Side-chain replacements in a minibinder directed at triose-phosphate isomerase

The starting design was a 64-residue minibinder that laid two helices against a largely helical patch of triose-phosphate isomerase from Thermogymnomonas acidicola. All structures and binding effects described here were computed, and none was measured.

Target sequence: MADTLYIVNLKHYRNAVGRSFRSFMESMGRFRHVENVVFAIPHVNFPDAHAMDGFRFFAQDIDPSGFGAYTGSVSMDVAMEYGISGTLLNHSERRVSDERIASVVQRAASLSFDVVLCARDAEEVRRFSSLNCRYIAYEPPELIGGNISVSTARPEVIRQAVEIARASGKSLLVGAGIKSRGDVEKSIDLGASGILVASGVVLANSPPDALSSLIV

Starting binder sequence: GIHYENYDEIDYDALSDEEREELFEELTERLDELLEEFRQSDDPEEKAELMDEIFYVFIHATKA

Here is the predicted structure of the unmutated complex.
């Protein structure tokens, strides 16, 4: 039985990013060398991340570009030099065109760079299932930032999305409204391979205690 | 209850809560049947056709 994946999306919460990033990650020290915990971080903190051994870091978005004349891009190759091993992509807060998604996914596959492709609905789950990436994250936007987890609101949809993803060779992650260990346990019982959390951990009174409470 | 042969014709906004729940149950039962057929098939062409139908039913189940 594979371990459940926990992705903590720092977004751009002031207490966790920029000049606060190192202090935030130091407070999360108990998660050093915990292989199934990943932090998705803004690109401005990649150099800080590189200096902090033992954590797994993803980008929050990426461009398919490498080195060269790519003014303004977040280079996948440069991210990898800082030890970034994957990315979120197409998050509801930063949608990406189908052309860009295909380019990123294809290039990431050739570099063994993980992509967590965020799907807002069943049609995106269908479209993304033909792409060569390992993870699809199902995060319907009407539930993001709310009080009800997607696994509580629509358990049969999640169970079926998991089976559909598996039939397509994908691991399904779930996000939106995850606030408690019970929400995580329900998602795992429905067959999800992992979860995405953000404010429930990052804005908690004690982020490391909050994350520990979610891990089953 | 209402039986649909073409789910694209459904006006979900016109359905009562009870009609939406009945439709959801019908679609999820159909989807479970299709997923079982997919798991049992050894024919790549049949699996591809089943996957197309699976996505069609799944999309409508999420609308109900």
């Amino acid at each position: 039985m594979a371990d459940t994946l926990y992705i903590v999306n720092l977004k751009h919460y002031r207490n966790a990013v920029g000049r606060s990033f190192r202090s935030f990650m130091e407070s999360m020290g108990r998660f050093r060398h915990v292989e199934n915990v990943v932090f998705a971080i803004p690109h401005v903190n990649f150099p800080d991340a590189h200096a902090m051994d033992g954590f797994r870091f993803f980008a929050q978005d990426i461009d398919p570009s490498g080195f060269g004349a790519y003014t303004g891009s977040v280079s996948m190759d440069v991210a990898m030099e800082y030890g970034i091993s994957g990315t979120l992509l197409n998050h509801s807060e930063r949608r990406v065109s189908d052309e860009r998604i295909a380019s990123v996914v294809q290039r990431a596959a050739s570099l063994s760079f993980d992509v967590v492709l965020c799907a807002r609905d069943a049609e995106e789950v269908r479209r993304f299932s033909s792409l060569n990436c390992r993870y699809i994250a199902y995060e319907p936007p009407e539930l993001i930032g709310g009080n009800i987890s997607v696994s509580t609101a629509r358990p049969e949809v999640i169970r079926q999305a998991v089976e559909i993803a598996r039939a397509s060779g994908k691991s399904l992650l779930v996000g939106a409204g995850i606030k408690s260990r019970g929400d995580v346990e329900k998602s795992i019982d429905l067959g999800a391979s992992g979860i995405l959390v953000a404010s429930g951990v990052v804005l908690a009174n004690s982020p490391p205690d909050a994350l520990s409470s979610l891990i089953v | 209850g209402i039986h649909y042969e073409n789910y694209d014709e459904i006006d979900y906004d016109a359905l009562s809560d009870e009609e939406r729940e009945e439709l959801f149950e019908e679609l999820t039962e159909r989807l479970d049947e299709l997923l079982e057929e997919f798991r049992q098939s050894d024919d790549p062409e049949e699996k591809a056709e089943l996957m197309d139908e699976i996505f069609y039913v799944f999309i409508h189940a999420t609308k109900a």

The binder's first helix followed the target from Glu156 to Ala167, placing Phe24 against Glu156 and Val157, Thr28, Leu31 and Asp32 around Gln160, and Leu35 and Arg39 beside Glu163. From the second helix, Ile54, Phe55 and Phe58 converged on the target's Ile164, with Phe58 also reaching Ala122, Val125, Val157 and Ala161. Each variant was compared with its parent, the best design up to that point.

Predicted binding was impaired under D32L. In the binder's first helix, Asp32 had formed a salt bridge with the target's Arg159 and a hydrogen bond with Gln160. Leucine can make neither, and the variant could not be placed reliably, suggesting that these polar surroundings called for a polar side chain. The parent was retained.

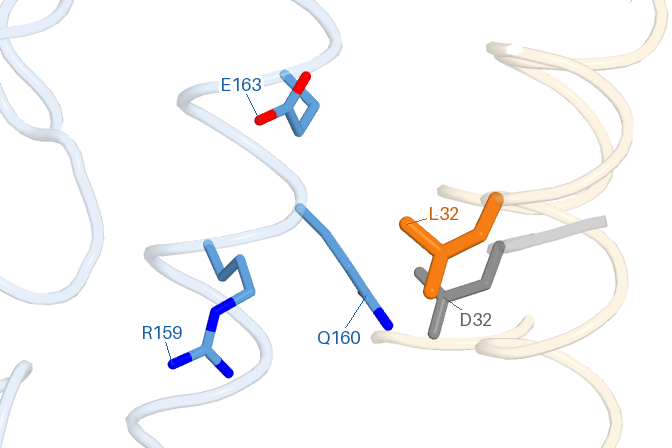
D32L beside Arg159, Gln160 and Glu163, with the old side chain gray, the new one orange and target residues blue. Dashes in these pictures mark polar contacts in a single prediction; the text follows the consensus of the predictions, so the two can differ.

The model estimated that F55E diminished binding. Phe55, in the second helix, had rested against the target's Val125, Arg126 and Ile164, whereas the glutamate variant had no dependable position. Despite the nearby arginine, a charge was probably a poor substitute for a ring covering nonpolar surface, and Phe55 stayed.

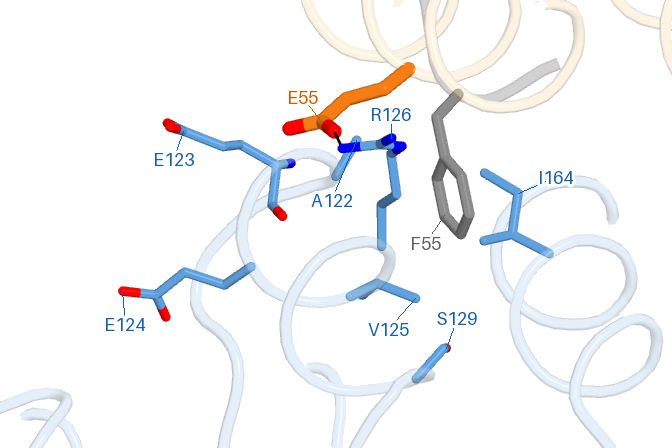
F55E with target residues including Val125, Arg126 and Ile164.

For F38H, the prediction was that binding improved. Both rings lay against the target's Ala167, so the local contact did not explain the gain. Elsewhere, the binder's Glu21 gained a salt bridge to Arg154, and contacts with Gln160 were rearranged: Thr28 exchanged its backbone hydrogen bond and packing for a different hydrogen bond, Asp32 lost its bond, and Phe58 came into contact. This variant became the parent.

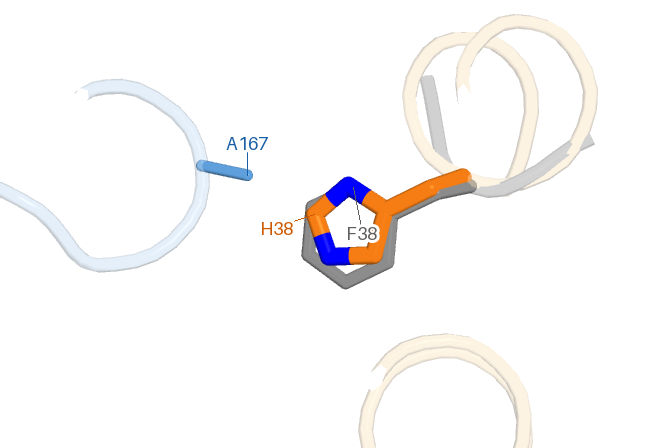
F38H next to the target's Ala167.

The computed verdict on F24L was unfavorable. Phe24, in the first helix, had covered the target's Arg154, Glu156 and Val157, but leucine kept no stable contact, and the salt bridge from the binder's Glu21 disappeared. The smaller side chain apparently lacked the ring's reach and was not adopted.

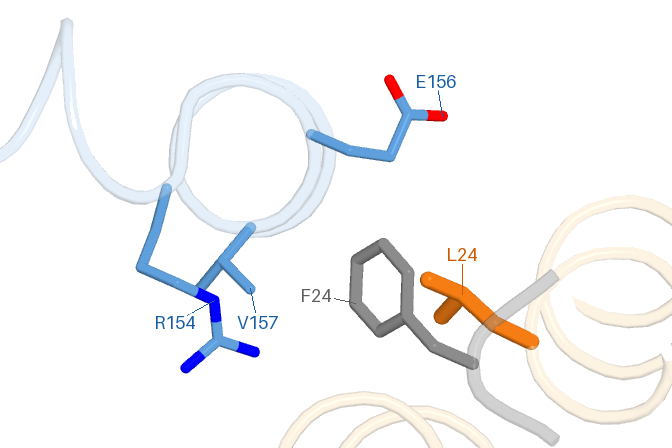
F24L facing the target's Arg154, Glu156 and Val157.

Introducing F24D greatly loosened the parent's predicted grip. The ring's packing on those three target residues gave way to an uncertain binding mode. Aspartate is shorter still, and its charge may have been repelled by Glu156, so Phe24 again remained.

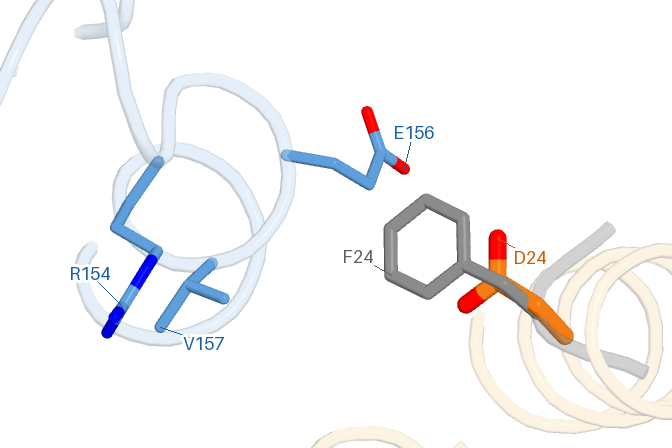
F24D near Arg154, Glu156 and Val157 of the target.

Under T28N, modelled binding was severely impaired. The binder's Thr28 had hydrogen-bonded to the target's Gln160, but with asparagine no convincing complex emerged. An amide can also form hydrogen bonds, so the likely difficulty was fitting a longer group where a compact hydroxyl had served. The parent stood.

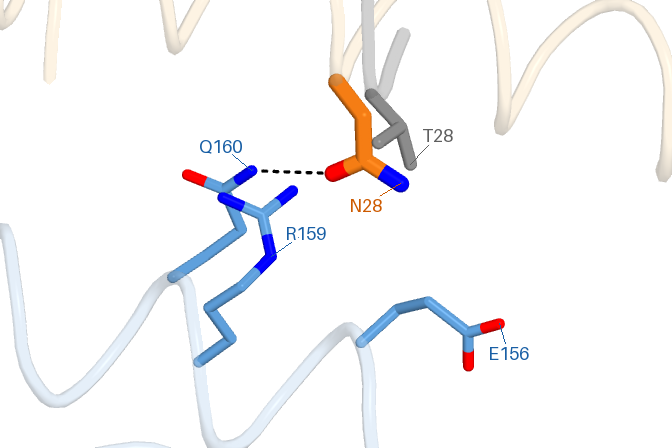
T28N with the target's Glu156, Arg159 and Gln160.

The calculations indicated that F24Y+L35N sharply diminished binding. In the first helix, Phe24 had lain on the target's Arg154, Glu156 and Val157, and Leu35 on Glu163, while the variant found no trustworthy orientation. Both replacements added polarity to packing positions, but their effects could not be separated, and neither was kept.

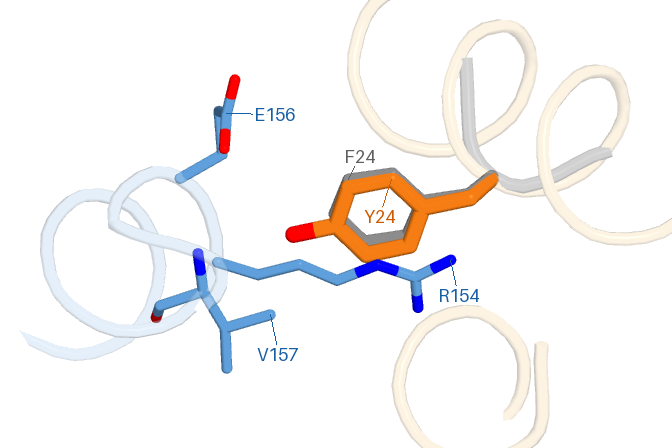
F24Y, laid onto the earlier design's pose, with the target's Arg154, Glu156 and Val157.

With F24I+L31I, binding was predicted to deteriorate. Ile31 packed on the target's Gln160 as leucine had, but Ile24 only grazed Glu156, and the binder's Glu21 lost its salt bridge. Leu35 gained the target's Ile164, while Phe58 traded Val125 for Val157. The resemblance to F24L pointed to the missing ring, although a contribution from L31I could not be excluded. The pair was discarded.

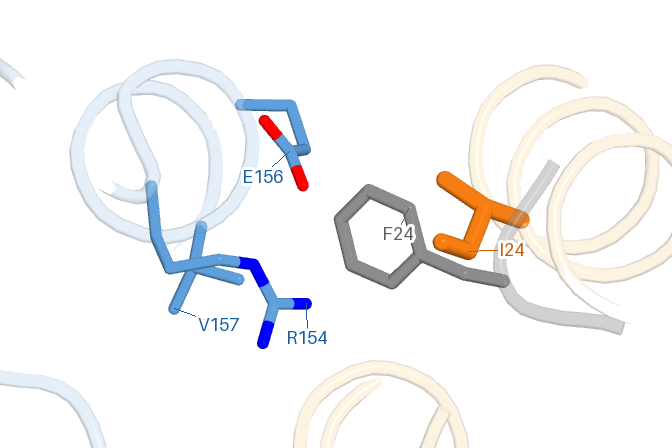
F24I opposite the target's Arg154, Glu156 and Val157.

The modelled effect of T28S was favorable. Serine preserved the hydrogen bond from the binder's first helix to the target's Gln160 while shedding threonine's methyl group. The contacts showed no clear cause, though a smaller hydroxyl-bearing residue may have fitted more easily. The replacement was carried forward.

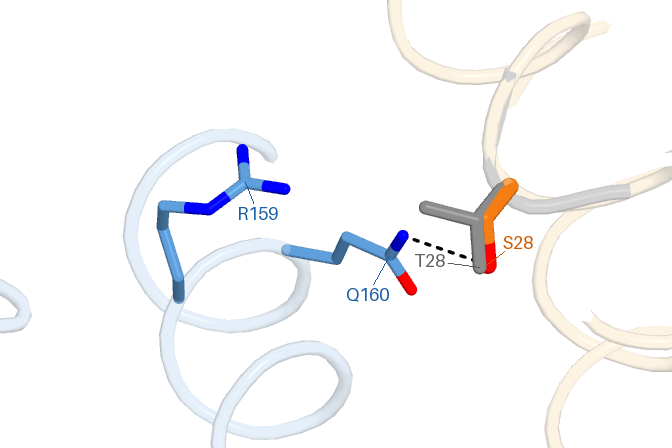
T28S beside the target's Arg159 and Gln160.

Adding A61L strengthened the predicted grip. Near the end of the second helix, alanine had only brushed the target's Arg154, and leucine lightly touched Val157 and Gln160 instead. The binder's Ser28 gained a backbone hydrogen bond to Gln160, Asp32 recovered its bond there, and Phe55 gained Val125, although Phe58 left Gln160. The benefit may thus have come from a resettling of the interface. This variant became the parent.

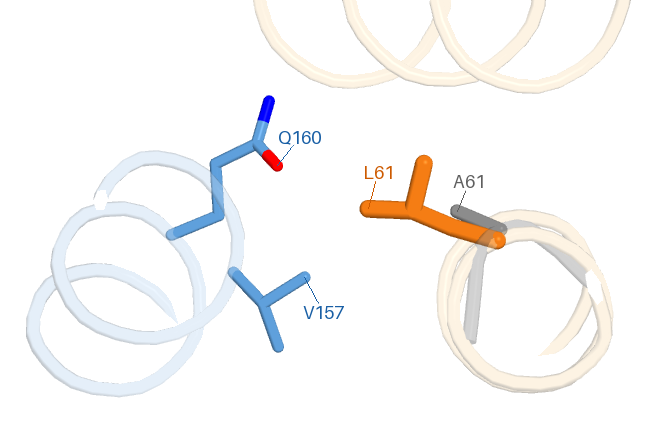
A61L with Val157 and Gln160 of the target.

Computed binding was essentially preserved under F58W. Tryptophan kept the second helix's contacts with the target's Ala122, Val125, Ala161 and Ile164 and also reached Tyr138. The binder's Leu31 and Leu35 gained Ile164, but Phe24 lost Val157 and Thr62 lost Ala122. The hydrophobic site seemed to accept a larger ring without net benefit, so Phe58 was retained.

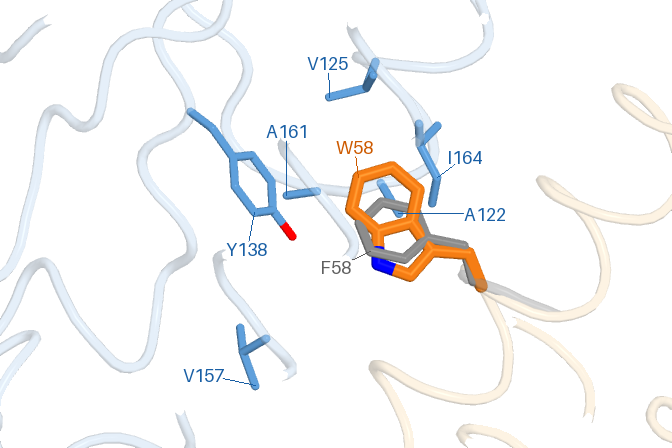
F58W among the target's Ala122, Val125, Tyr138, Val157, Ala161 and Ile164.

The model estimated that L61F left binding about the same. Where leucine had skimmed the target's Val157 and Gln160, phenylalanine packed on both and on Glu156, while the binder's Leu35 gained Ile164 and Phe58 regained Gln160. More contact did not translate into a better prediction, and Leu61 stayed.

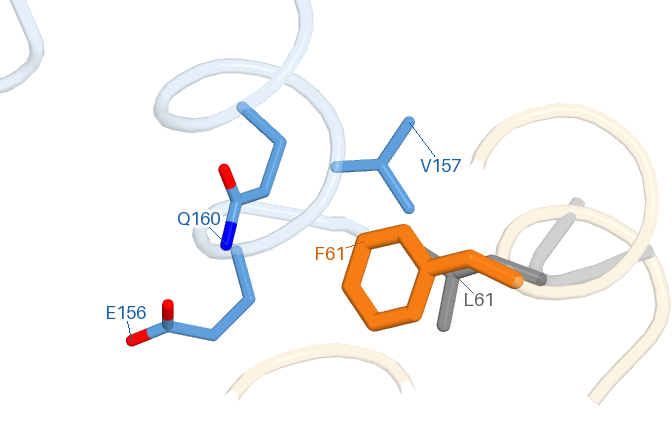
L61F alongside the target's Glu156, Val157 and Gln160.

For I54Q, predicted binding deteriorated steeply. Ile54, in the second helix, had packed against the target's Ile164, and the glutamine variant could not be positioned with confidence. An amide was probably costly to bury against this hydrocarbon side chain. The parent was unchanged.

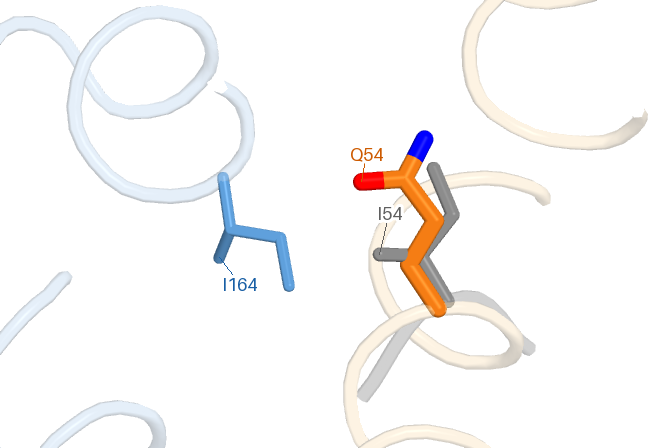
I54Q, laid onto the earlier design's pose, with the target's Ile164.

The computed verdict on L31K was strongly unfavorable. Leu31 had packed against the target's Gln160 from the first helix, whereas lysine yielded no well-defined complex. Although glutamine is polar, this position seemed to need nonpolar packing, and a charge near Arg159 may have added to the penalty. Leu31 was kept.

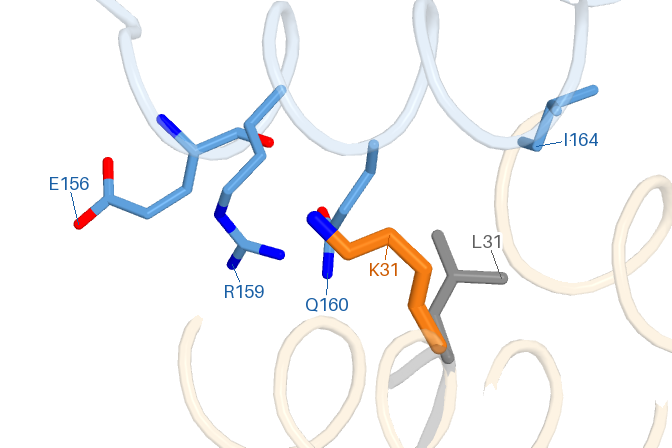
L31K, laid onto the earlier design's pose, with the target's Glu156, Arg159, Gln160 and Ile164.

Placing S28V in the parent loosened its modelled grip. The hydrogen bonds from Ser28 to the target's Gln160 were replaced by glancing contacts with Glu156, Arg159 and Gln160, despite added packing from the binder's Leu35, Phe58 and Leu61. Since the similarly shaped threonine had been tolerated, the missing hydroxyl was the likely cause, and serine remained.

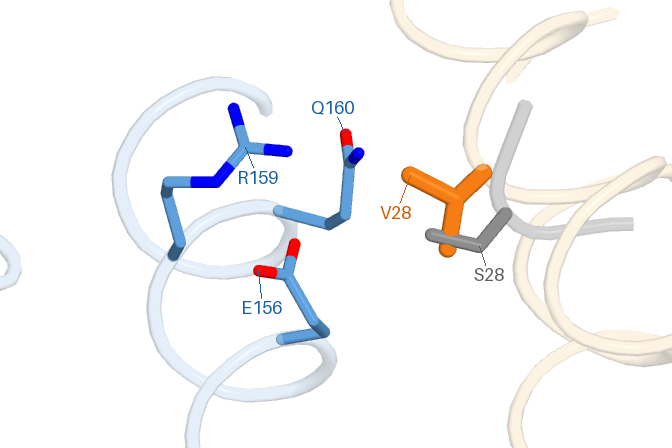
S28V near the target's Glu156, Arg159 and Gln160.

Predicted binding was improved under D32T+I59L. Thr32 gave up the salt bridge to the target's Arg159 but, unlike the leucine tried earlier, still hydrogen-bonded to Gln160. In the second helix, Leu59 kept Ala122 and released Glu123. The binder's Ser28 gained packing and a hydrogen bond with Glu156, Leu35 gained Ile164, and Phe55 lost Val125. Neither replacement could be credited alone, but the salt bridge appeared dispensable. Both were adopted.

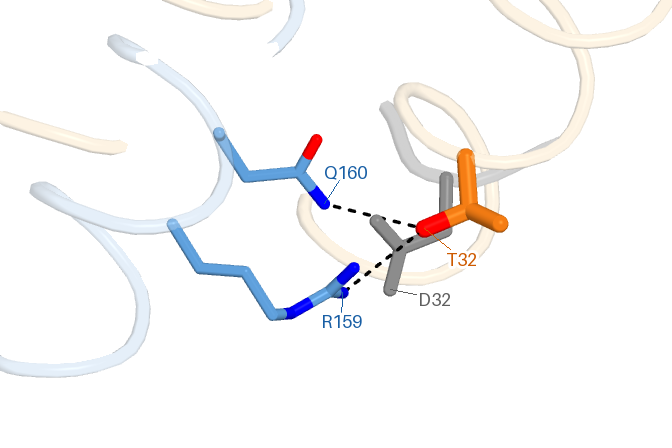
D32T with Arg159 and Gln160 of the target.

The best design overall therefore carried T28S+D32T+F38H+I59L+A61L. It had a confidently modelled interface and was predicted to bind far better than the starting design.

Final binder sequence: GIHYENYDEIDYDALSDEEREELFEELSERLTELLEEHRQSDDPEEKAELMDEIFYVFLHLTKA

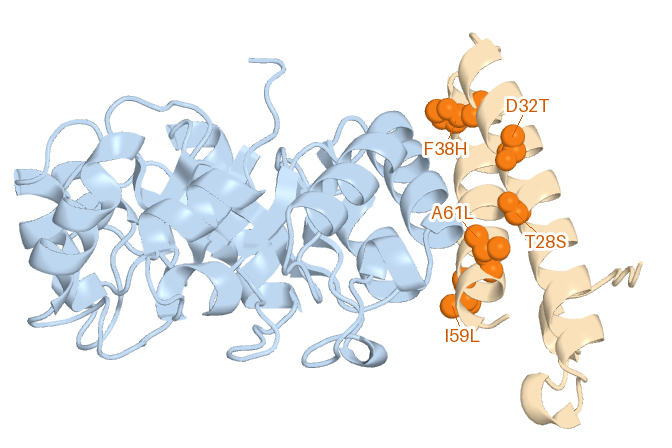
The whole final complex, with the target pale blue, the binder pale orange and side chains that differ from the start as orange spheres.

Taken together, the predictions favored hydrophobic packing beside a small hydrogen-bonding cluster. The binder's Ile54, Phe55 and Phe58 covered the target's Ile164 and its neighbors, Phe24 supplied a broad ring over Glu156 and Val157, and Leu31 lay against Gln160. That glutamine was best served by a small hydroxyl at binder position 28, preferably serine, and a short polar residue at 32. Histidine at 38 and leucine at 61 were also favored, for less evident reasons, while larger rings at 58 and 61 offered no clear advantage. The choices to avoid, on these predictions, were charge or added polarity at 31, 54 and 55, smaller side chains at 24, asparagine or valine at 28, and leucine at 32.